A binder to this site on a VapC family toxin, from a bacterial type II toxin-antitoxin system, faced a mixed chemical problem. Nonpolar helical side chains, which favor burial, lay beside acidic groups and loop backbone, which need polar partners once water is displaced. Swaps in a 124-residue nanobody (VHH) were tried against this surface, each mutant being built on the best design so far, the current lead. All structures and outcomes described here were computed, and none came from an assay.

Target sequence: MVFIDTDVLSIFAKIQRLPLLFSIFNEDPINISAAVENELQAGVSKGFDFAQDIMVLHSQGRIATYYPTAVYHQFMTTLPWTLGSGERESMAICKRLSAIFVSNERRVKHHCRENGVDCVNLAEILRALWELGILLQADVRNIITEIRTKDNLKFRTTDSIFKS

Starting nanobody: QVQLVETGGGLVQPGGSLRLSCTASGFNFYFRTMNWVRQAPGKGLEWLSLIERFGSSTSYADSVKGRFTISRDNAKNTLYLQMNSLQPDDTAVYFCARALTSYEEGGLENLDHWGQGTQVTVSS

Modelled complex:
């Protein structure tokens, strides 16, 4: 199972490439936590097109919301309060289910490692696109340009994406 | 449903070579650290090697370092173990196993799914 954070969903929605997430993880539906759904609903209420595009997939059953039980809430209290509640909720779910948590926040990846939660970031997704043969390296370079333009995300280096 | 299927075991003379394969299904193989483990007759489980998701980092038990090479083909969902310079003490059932997390931790504690194993027999 794969659980995707708002930051990665929004990046792929803004470049109009949400279908690549289904191809990369070979999963339908892909999952979000209840907290991530609440963030997206707030984005829809603020009129953000990327949030609306994601929620269309949710309404089609392509994105499924997972609601944690009391056991997950107990684990969440052991996580740093400097993490958002959605990040803690998603980490708790992923630890219990042995699921992959997809997030591009550096602090999230650090805490995932410390708590035995498997984390995948944006650079790893971009690398997988060409290593799995879904896209050519040239196509992935074009995607990086689109992300820089439409999401203002800065890439310090692309070495982890393209070099062995 | 997670499945791991080992193949390539058999009988080999001392000094010989074998290549084991493990085909994975029912999970996202690309993003998982994969391991090899063995159990010799009358002995406990011995962790041998791991390889991380991109193949960029590997680790080996001292008993096999320099003789065994772990590799993966992510497009084919297949894990490999190339075994060279085989000795009678390498006689065992060999298992592939999936790591619970992607972090580098050799040993048996971080393994959540196992194959059924393939027999390797090294005898003159």
């Amino acid at each position: 199972m794969v659980f995707i954070d708002t930051d990665v969903l929004s990046i792929f929605a803004k470049i109009q490439r949400l279908p690549l997430l289904f191809s990369i993880f070979n999963e339908d539906p892909i999952n979000i936590s209840a907290a991530v759904e609440n963030e997206l609903q707030a984005g829809v209420s603020k009129g953000f097109d990327f949030a609306q595009d994601i929620m269309v997939l949710h309404s089609q059953g392509r994105i499924a919301t997972y609601y944690p039980t009391a056991v997950y809430h107990q684990f969440m209290t052991t996580l740093p309060w400097t993490l958002g509640s959605g990040e803690r909720e998603s980490m708790a779910i992923c630890k219990r289910l042995s699921a992959i948590f997809v997030s591009n926040e550096r602090r999230v990846k650090h805490h995932c490692r410390e708590n035995g939660v498997d984390c995948v970031n944006l650079a790893e997704i971009l690398r997988a696109l060409w290593e799995l043969g879904i896209l050519l390296q040239a196509d992935v370079r074009n995607i990086i340009t689109e992300i820089r333009t439409k999401d203002n995300l800065k890439f310090r280096t692309t070495d982890s994406i393209f070099k062995s | 449903q997670v499945q791991l299927v080992e193949t390539g075991g058999g009988l080999v003379q001392p000094g010989g070579s074998l290549r084991l394969s493990c085909t994975a299904s029912g999970f996202n193989f690309y993003f998982r650290t994969m391991n090899w483990v063995r159990q010799a007759p009358g002995k406990g489980l011995e962790w041998l090697s791991l390889i991380e998701r991109f193949g960029s980092s590997t680790s080996y038990a001292d008993s096999v370092k320099g003789r065994f090479t772990i590799s993966r083909d992510n497009a084919k969902n297949t894990l490999y173990l190339q075994m060279n310079s085989l000795q009678p003490d390498d006689t065992a059932v060999y298992f592939c196993a999936r790591a619970l997390t992607s972090y580098e931790e050799g040993g048996l504690e971080n393994l959540d799914h196992w194959g059924q194993g393939t027999q390797v027999t090294v005898s003159s």

Residues were numbered sequentially along each chain, without an antibody numbering scheme.

## Mutant 1: Y30E+R32A

Y30E+R32A was predicted to be a far worse binder than the starting design. In the binder's CDR1, Tyr30 had rested against target Ala128, Glu131 and Leu132 and hydrogen-bonded to Glu131, while Arg32 had bonded to the backbone of target Ser98. The mutant could not be placed reliably. A carboxylate near Glu131 was plausibly repulsive, although either swap could have contributed.

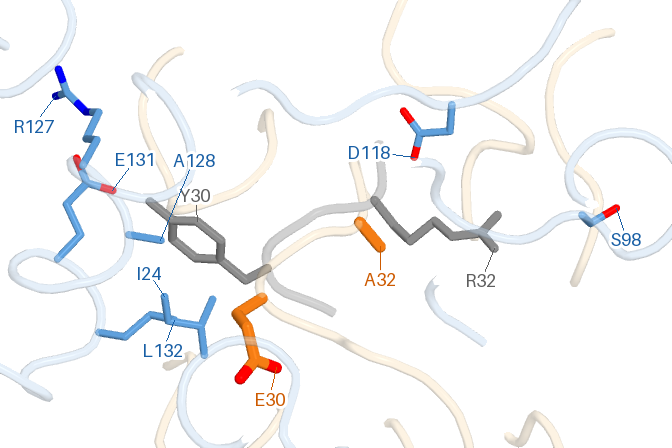
Y30E+R32A, with old side chains in gray, new ones in orange and target residues, including Ser98, Ala128, Glu131 and Leu132, in blue. Only one of the repeated predictions is pictured each time, with dashes for its possible hydrogen bonds; the description keeps to bonds found in a majority of the models.

## Mutant 2: F54I+Y103P

With F54I+Y103P in place, predicted binding stayed about level, and the starting design remained the lead. In CDR2, Ile54 kept the contact of Phe54 with target Glu124 but lost that with Arg127. In CDR3, Tyr103 had lain against target Cys112, Arg113, Gly116 and Val117 and bonded to the Val117 backbone, whereas Pro103 made no lasting contact. Neither aromatic ring therefore appeared essential.

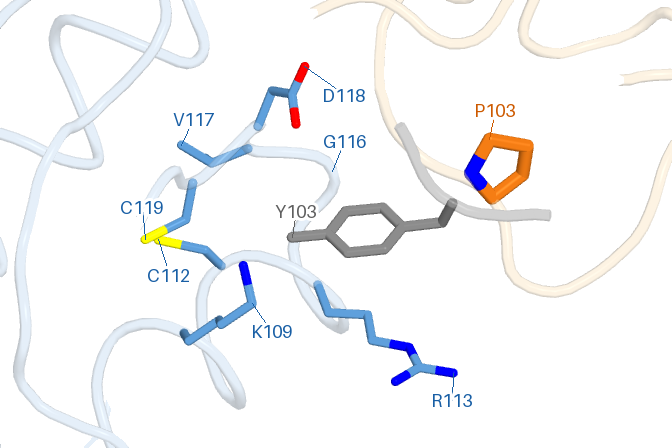
Y103P beside target Cys112, Arg113, Gly116 and Val117.

## Mutant 3: F31K+S102R

For F31K+S102R, the result was a large loss of modelled binding relative to the current lead. Binder Phe31 had occupied a nonpolar patch formed by target Ile24, Phe25, Val120 and Ala128, and binder Ser102 had hydrogen-bonded to target Asp118. No dependable complex emerged. Burying a charged lysine in that patch would be costly, and arginine may have been too large for the serine's place.

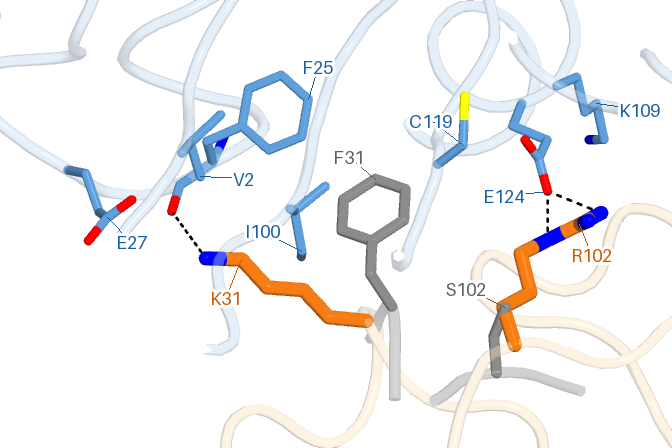
F31K+S102R with target Phe25, Ile100, Cys119 and Glu124.

## Mutant 4: R53S+Y103F

Swapped into the current lead, R53S+Y103F impaired predicted binding. Arg53 of CDR2 had formed salt bridges with target Asp118 and Glu124 and bonded to the Cys119 backbone, despite the like charge of target Lys109 nearby. The mutant's position on the target was uncertain. Since even proline had been tolerated at binder position 103, the short, neutral Ser53 was the likelier cause.

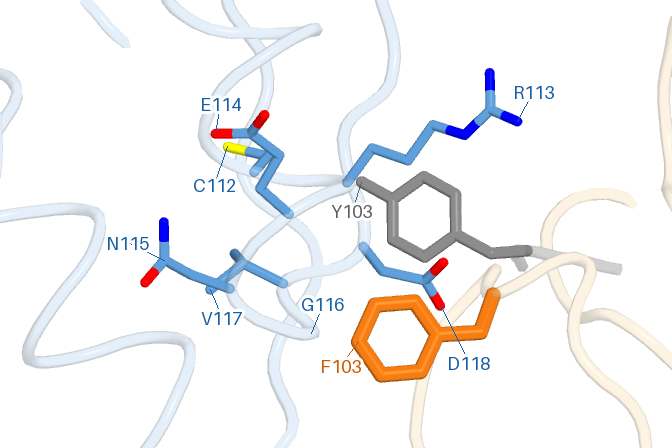
Y103F beside target Cys112, Arg113, Gly116 and Val117.

## Mutant 5: N28S+Y103D

The computed interface of N28S+Y103D was about as good as that of the current lead, which was retained. In CDR1, Ser28 preserved the hydrogen bond from Asn28 to the backbone of target Phe25. Binder Asp103 touched only target Arg113, and binder Phe54 lost contact with target Arg127. The broad contacts of Tyr103 again seemed dispensable.

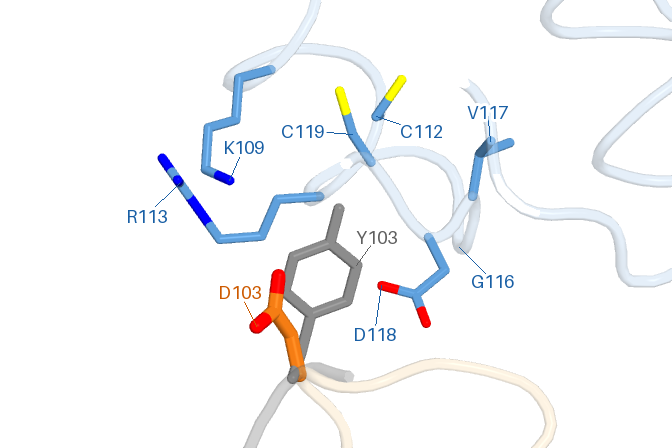
Y103D with target Lys109, Arg113, Val117 and Asp118.

## Mutant 6: Y30F+R32W

With Y30F+R32W, predicted binding came out weaker than for the current lead. Binder Phe30 lacked the hydroxyl suited to bonding with target Glu131, and Trp32 put a rigid ring where flexible arginine had reached the backbone of target Ser98. Either change could have mattered, but no trustworthy geometry was available to distinguish them.

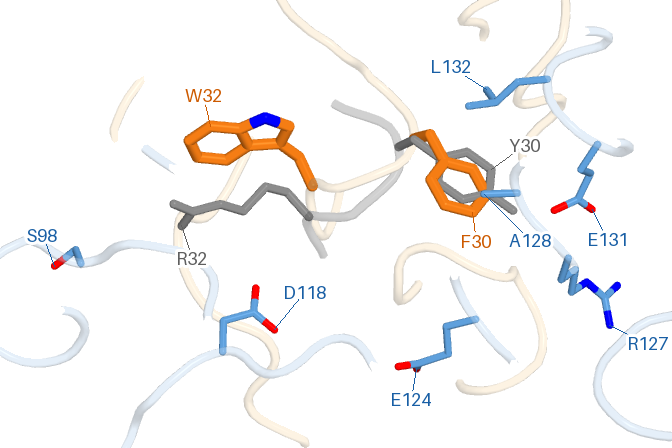
Y30F+R32W with target Ser98, Ala128, Glu131 and Leu132.

## Mutant 7: R32N+S102Y

R32N+S102Y was modelled as a worse binder than the current lead. The original side chains had hydrogen-bonded to the target at Ser98 and Asp118, respectively, and the mutant found no well-defined binding mode. Asparagine may have been too short to reach, or tyrosine too bulky to replace serine.

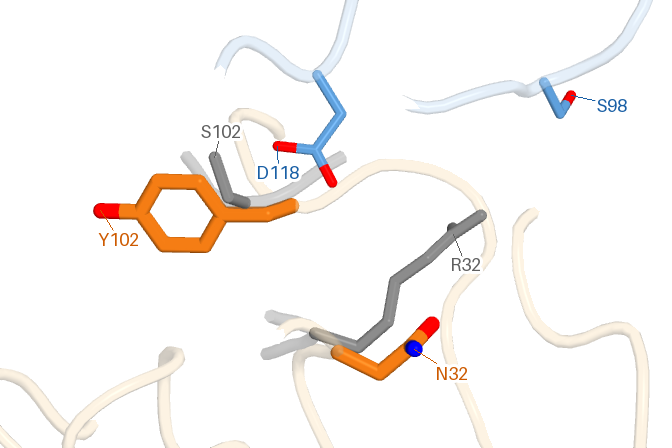
R32N+S102Y with target Ser98 and Asp118.

## Mutant 8: R53Q+Y103D

With R53Q+Y103D in place, predicted binding fell below that of the current lead. Binder Gln53 hydrogen-bonded to target Glu124 but lacked the arginine's salt bridges and backbone bond, and Asp103 had no stable partner. Binder Arg32 gained a salt bridge to target Asp118, while Asn28 lost its bond to target Phe25. Because Y103D had been tolerated in mutant 5, the loss of Arg53 was the more probable explanation.

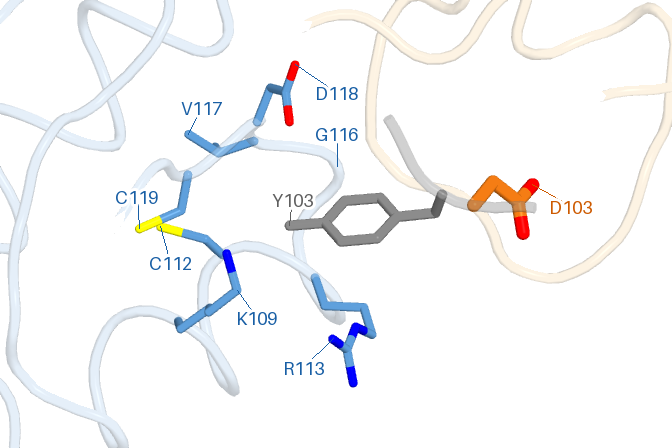
Y103D near target Cys112, Arg113, Gly116 and Asp118.

## Mutant 9: N28S+L100V

For N28S+L100V, the result was a gain in predicted binding, and this mutant became the current lead. Binder Ser28 kept the backbone bond to target Phe25 and now also nestled against that residue. In CDR3, Leu100 had leaned on target Ser98, whereas Val100 only grazed Ser98 and Asp118. Binder Ser102 added a backbone hydrogen bond to target Asp118, although Arg53 lost its salt bridge there, and binder Tyr30 and Phe54 lost packing against target Glu131 and Arg127, respectively. The smaller side chains may have let the loops settle differently, but neither swap could be credited alone.

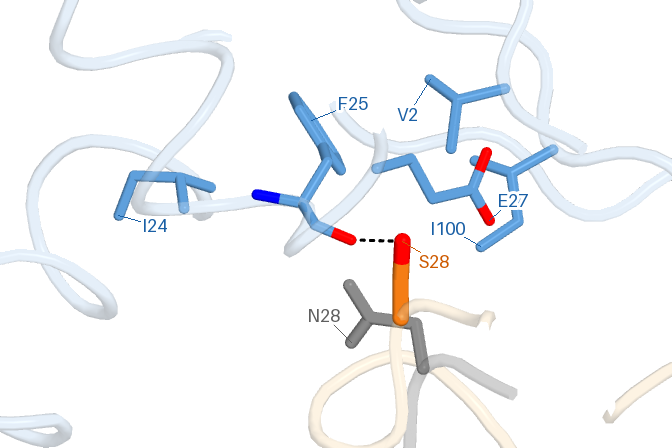
N28S beside target Ile24, Phe25 and Glu27.

## Mutant 10: F54I+T101D

Introduced into the current lead, F54I+T101D left modelled binding essentially unaltered and was not kept. Binder Ile54 merely brushed target Glu124 and Glu131, where Phe54 had packed against Glu124. Binder Thr101 had hydrogen-bonded to target Asp118, and Asp101 lay against Gly116 instead. Binder Tyr103 gained a bond to the backbone of target Val117, while Phe31 lost contact with target Ile100, so gains and losses may have cancelled.

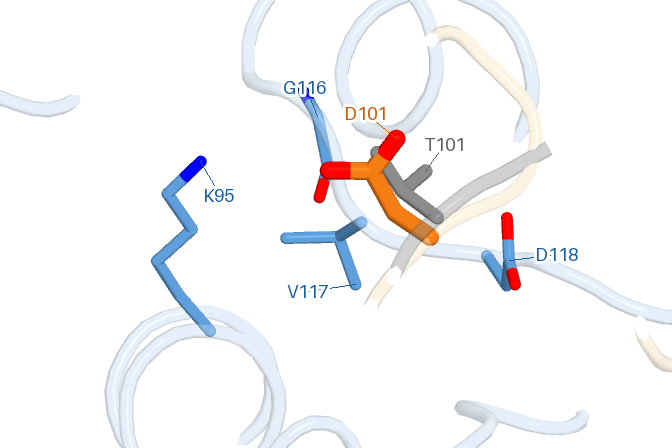
T101D with target Lys95, Gly116, Val117 and Asp118.

## Mutant 11: F27Y+T101R

The predicted interface of F27Y+T101R was better than that of the current lead, and both swaps were carried forward. Binder Phe27 had skimmed target Phe25, Asn26 and Glu27, and Tyr27 skimmed only Asn26. Binder Arg101 exchanged the threonine's bond to target Asp118 for packing against Gly116. Binder Phe31 lost contact with target Ile100, as did Tyr103 with target Arg113 and Val117. These contacts did not explain the gain, though added positive charge near Asp118 may have helped.

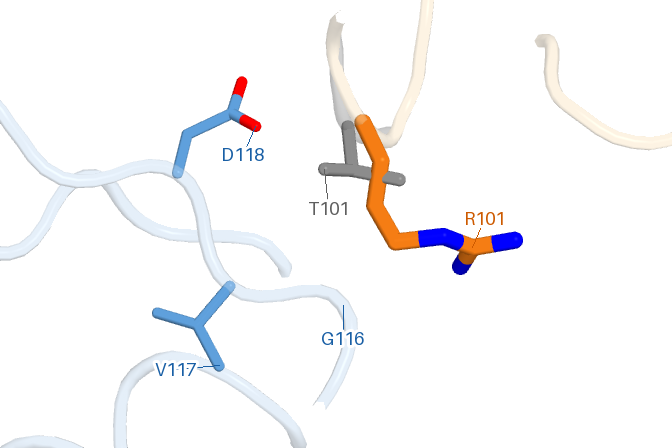
T101R beside target Gly116, Val117 and Asp118.

## Mutant 12: Y30H+R53I

With Y30H+R53I, computed binding came out far weaker than for the current lead. Binder Tyr30 had covered the target helix around Glu131, and Arg53 had held target Glu124 and the Cys119 backbone. The new contacts could not be resolved, but histidine offered less packing surface and isoleucine no polar group, so both swaps may have contributed.

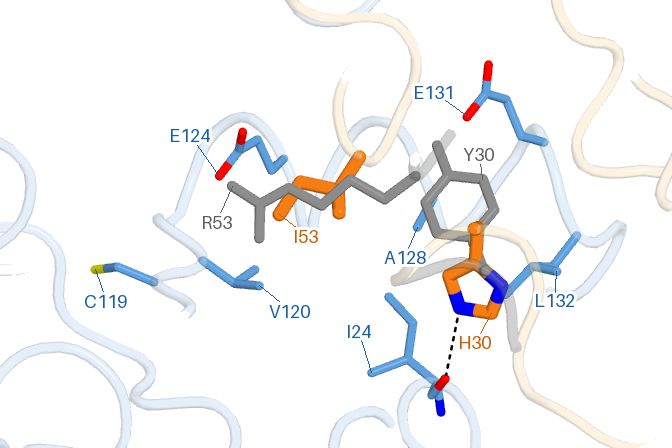
Y30H+R53I with target Cys119, Glu124, Ala128 and Glu131.

## Mutant 13: R101D+Y103D

R101D+Y103D was predicted to be a far worse binder than the current lead. Binder Asp101 lay against target Gly116, as arginine had, and position 103 remained without a steady partner. Binder Ser102 lost its backbone bond to target Asp118, although Arg53 regained its salt bridge there. Each aspartate had been tolerated in an earlier background, so the penalty perhaps arose from placing both near Asp118 while removing a positive charge.

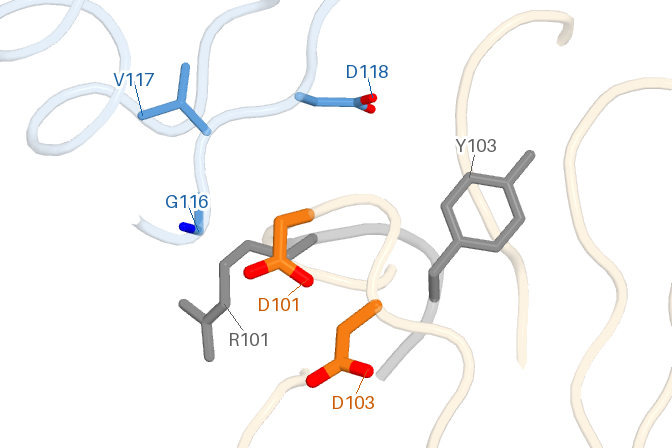
R101D+Y103D with target Gly116, Val117 and Asp118.

## Mutant 14: Y103D+G107P

With Y103D+G107P in place, expected binding fell relative to the current lead. Neither binder Tyr103 nor Gly107 had engaged the target steadily. Pro107 did not either, but Asp103 sat close to the like charge of target Asp118. Repulsion in this background, or a loop stiffened by proline, may have outweighed a new bond from binder Arg101 to the backbone of target Gly116.

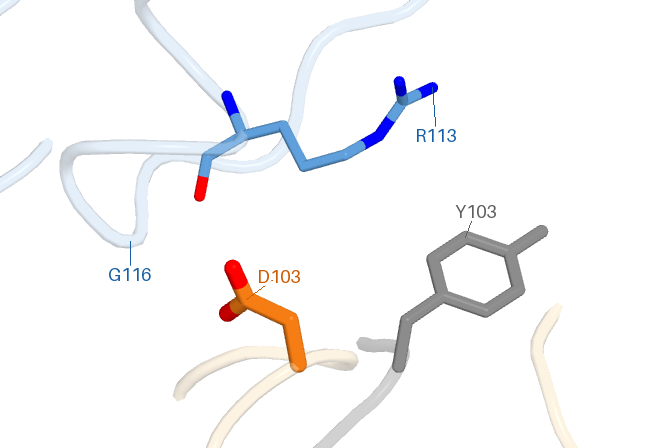
Y103D with target Arg113 and Gly116.

## Mutant 15: Y30F+R53I

For Y30F+R53I, the result was a large predicted loss of binding relative to the current lead. The swaps removed the binder's hydroxyl facing target Glu131 and the guanidinium group that had engaged target Glu124 and Cys119. No reliable arrangement was obtained, consistent with nonpolar side chains being poor partners for these polar groups.

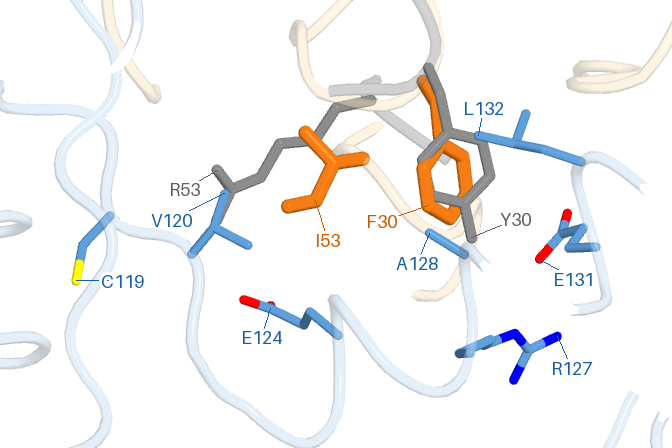
Y30F+R53I with target Cys119, Glu124, Glu131 and Leu132.

## The resulting design

The best design was mutant 11, which carried F27Y+N28S+L100V+T101R. It was predicted to bind far better than the starting nanobody, with moderate confidence in the modelled interface.

Final sequence: QVQLVETGGGLVQPGGSLRLSCTASGYSFYFRTMNWVRQAPGKGLEWLSLIERFGSSTSYADSVKGRFTISRDNAKNTLYLQMNSLQPDDTAVYFCARAVRSYEEGGLENLDHWGQGTQVTVSS

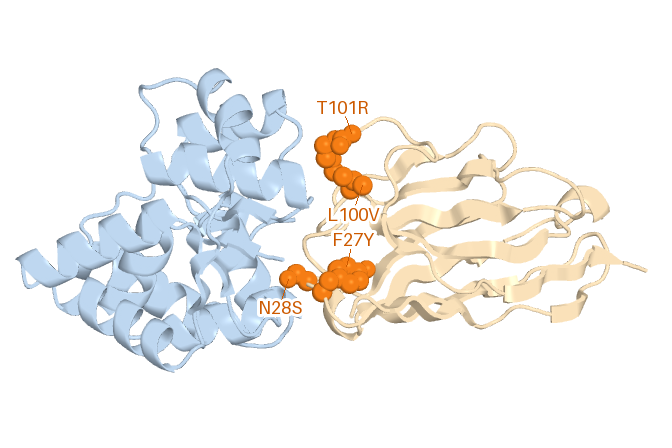
The whole final complex, with the target in pale blue, the binder in pale orange and the side chains that differ from the start as orange spheres.

The predictions favored a binder with aromatic CDR1 side chains on the target helices: Phe31 in the nonpolar patch, and Tyr30 offering a ring to target Ala128 and Leu132 and a hydroxyl to Glu131. They also favored long, cationic donors, with Arg53 reaching target Glu124 and Cys119 and Arg32 reaching target Ser98, alongside a small, polar Ser102 at target Asp118. Every mutant that altered one of these binder positions fared worse, although paired swaps left their individual shares uncertain.

The predicted gains came from around this core, through Ser28 with Val100 and Tyr27 with Arg101, while binder positions 54 and 103 tolerated some change. The models argued against charge at binder positions 30 and 31, bulk at 102, loss of either core arginine, and an accumulation of acidic CDR3 residues near target Asp118.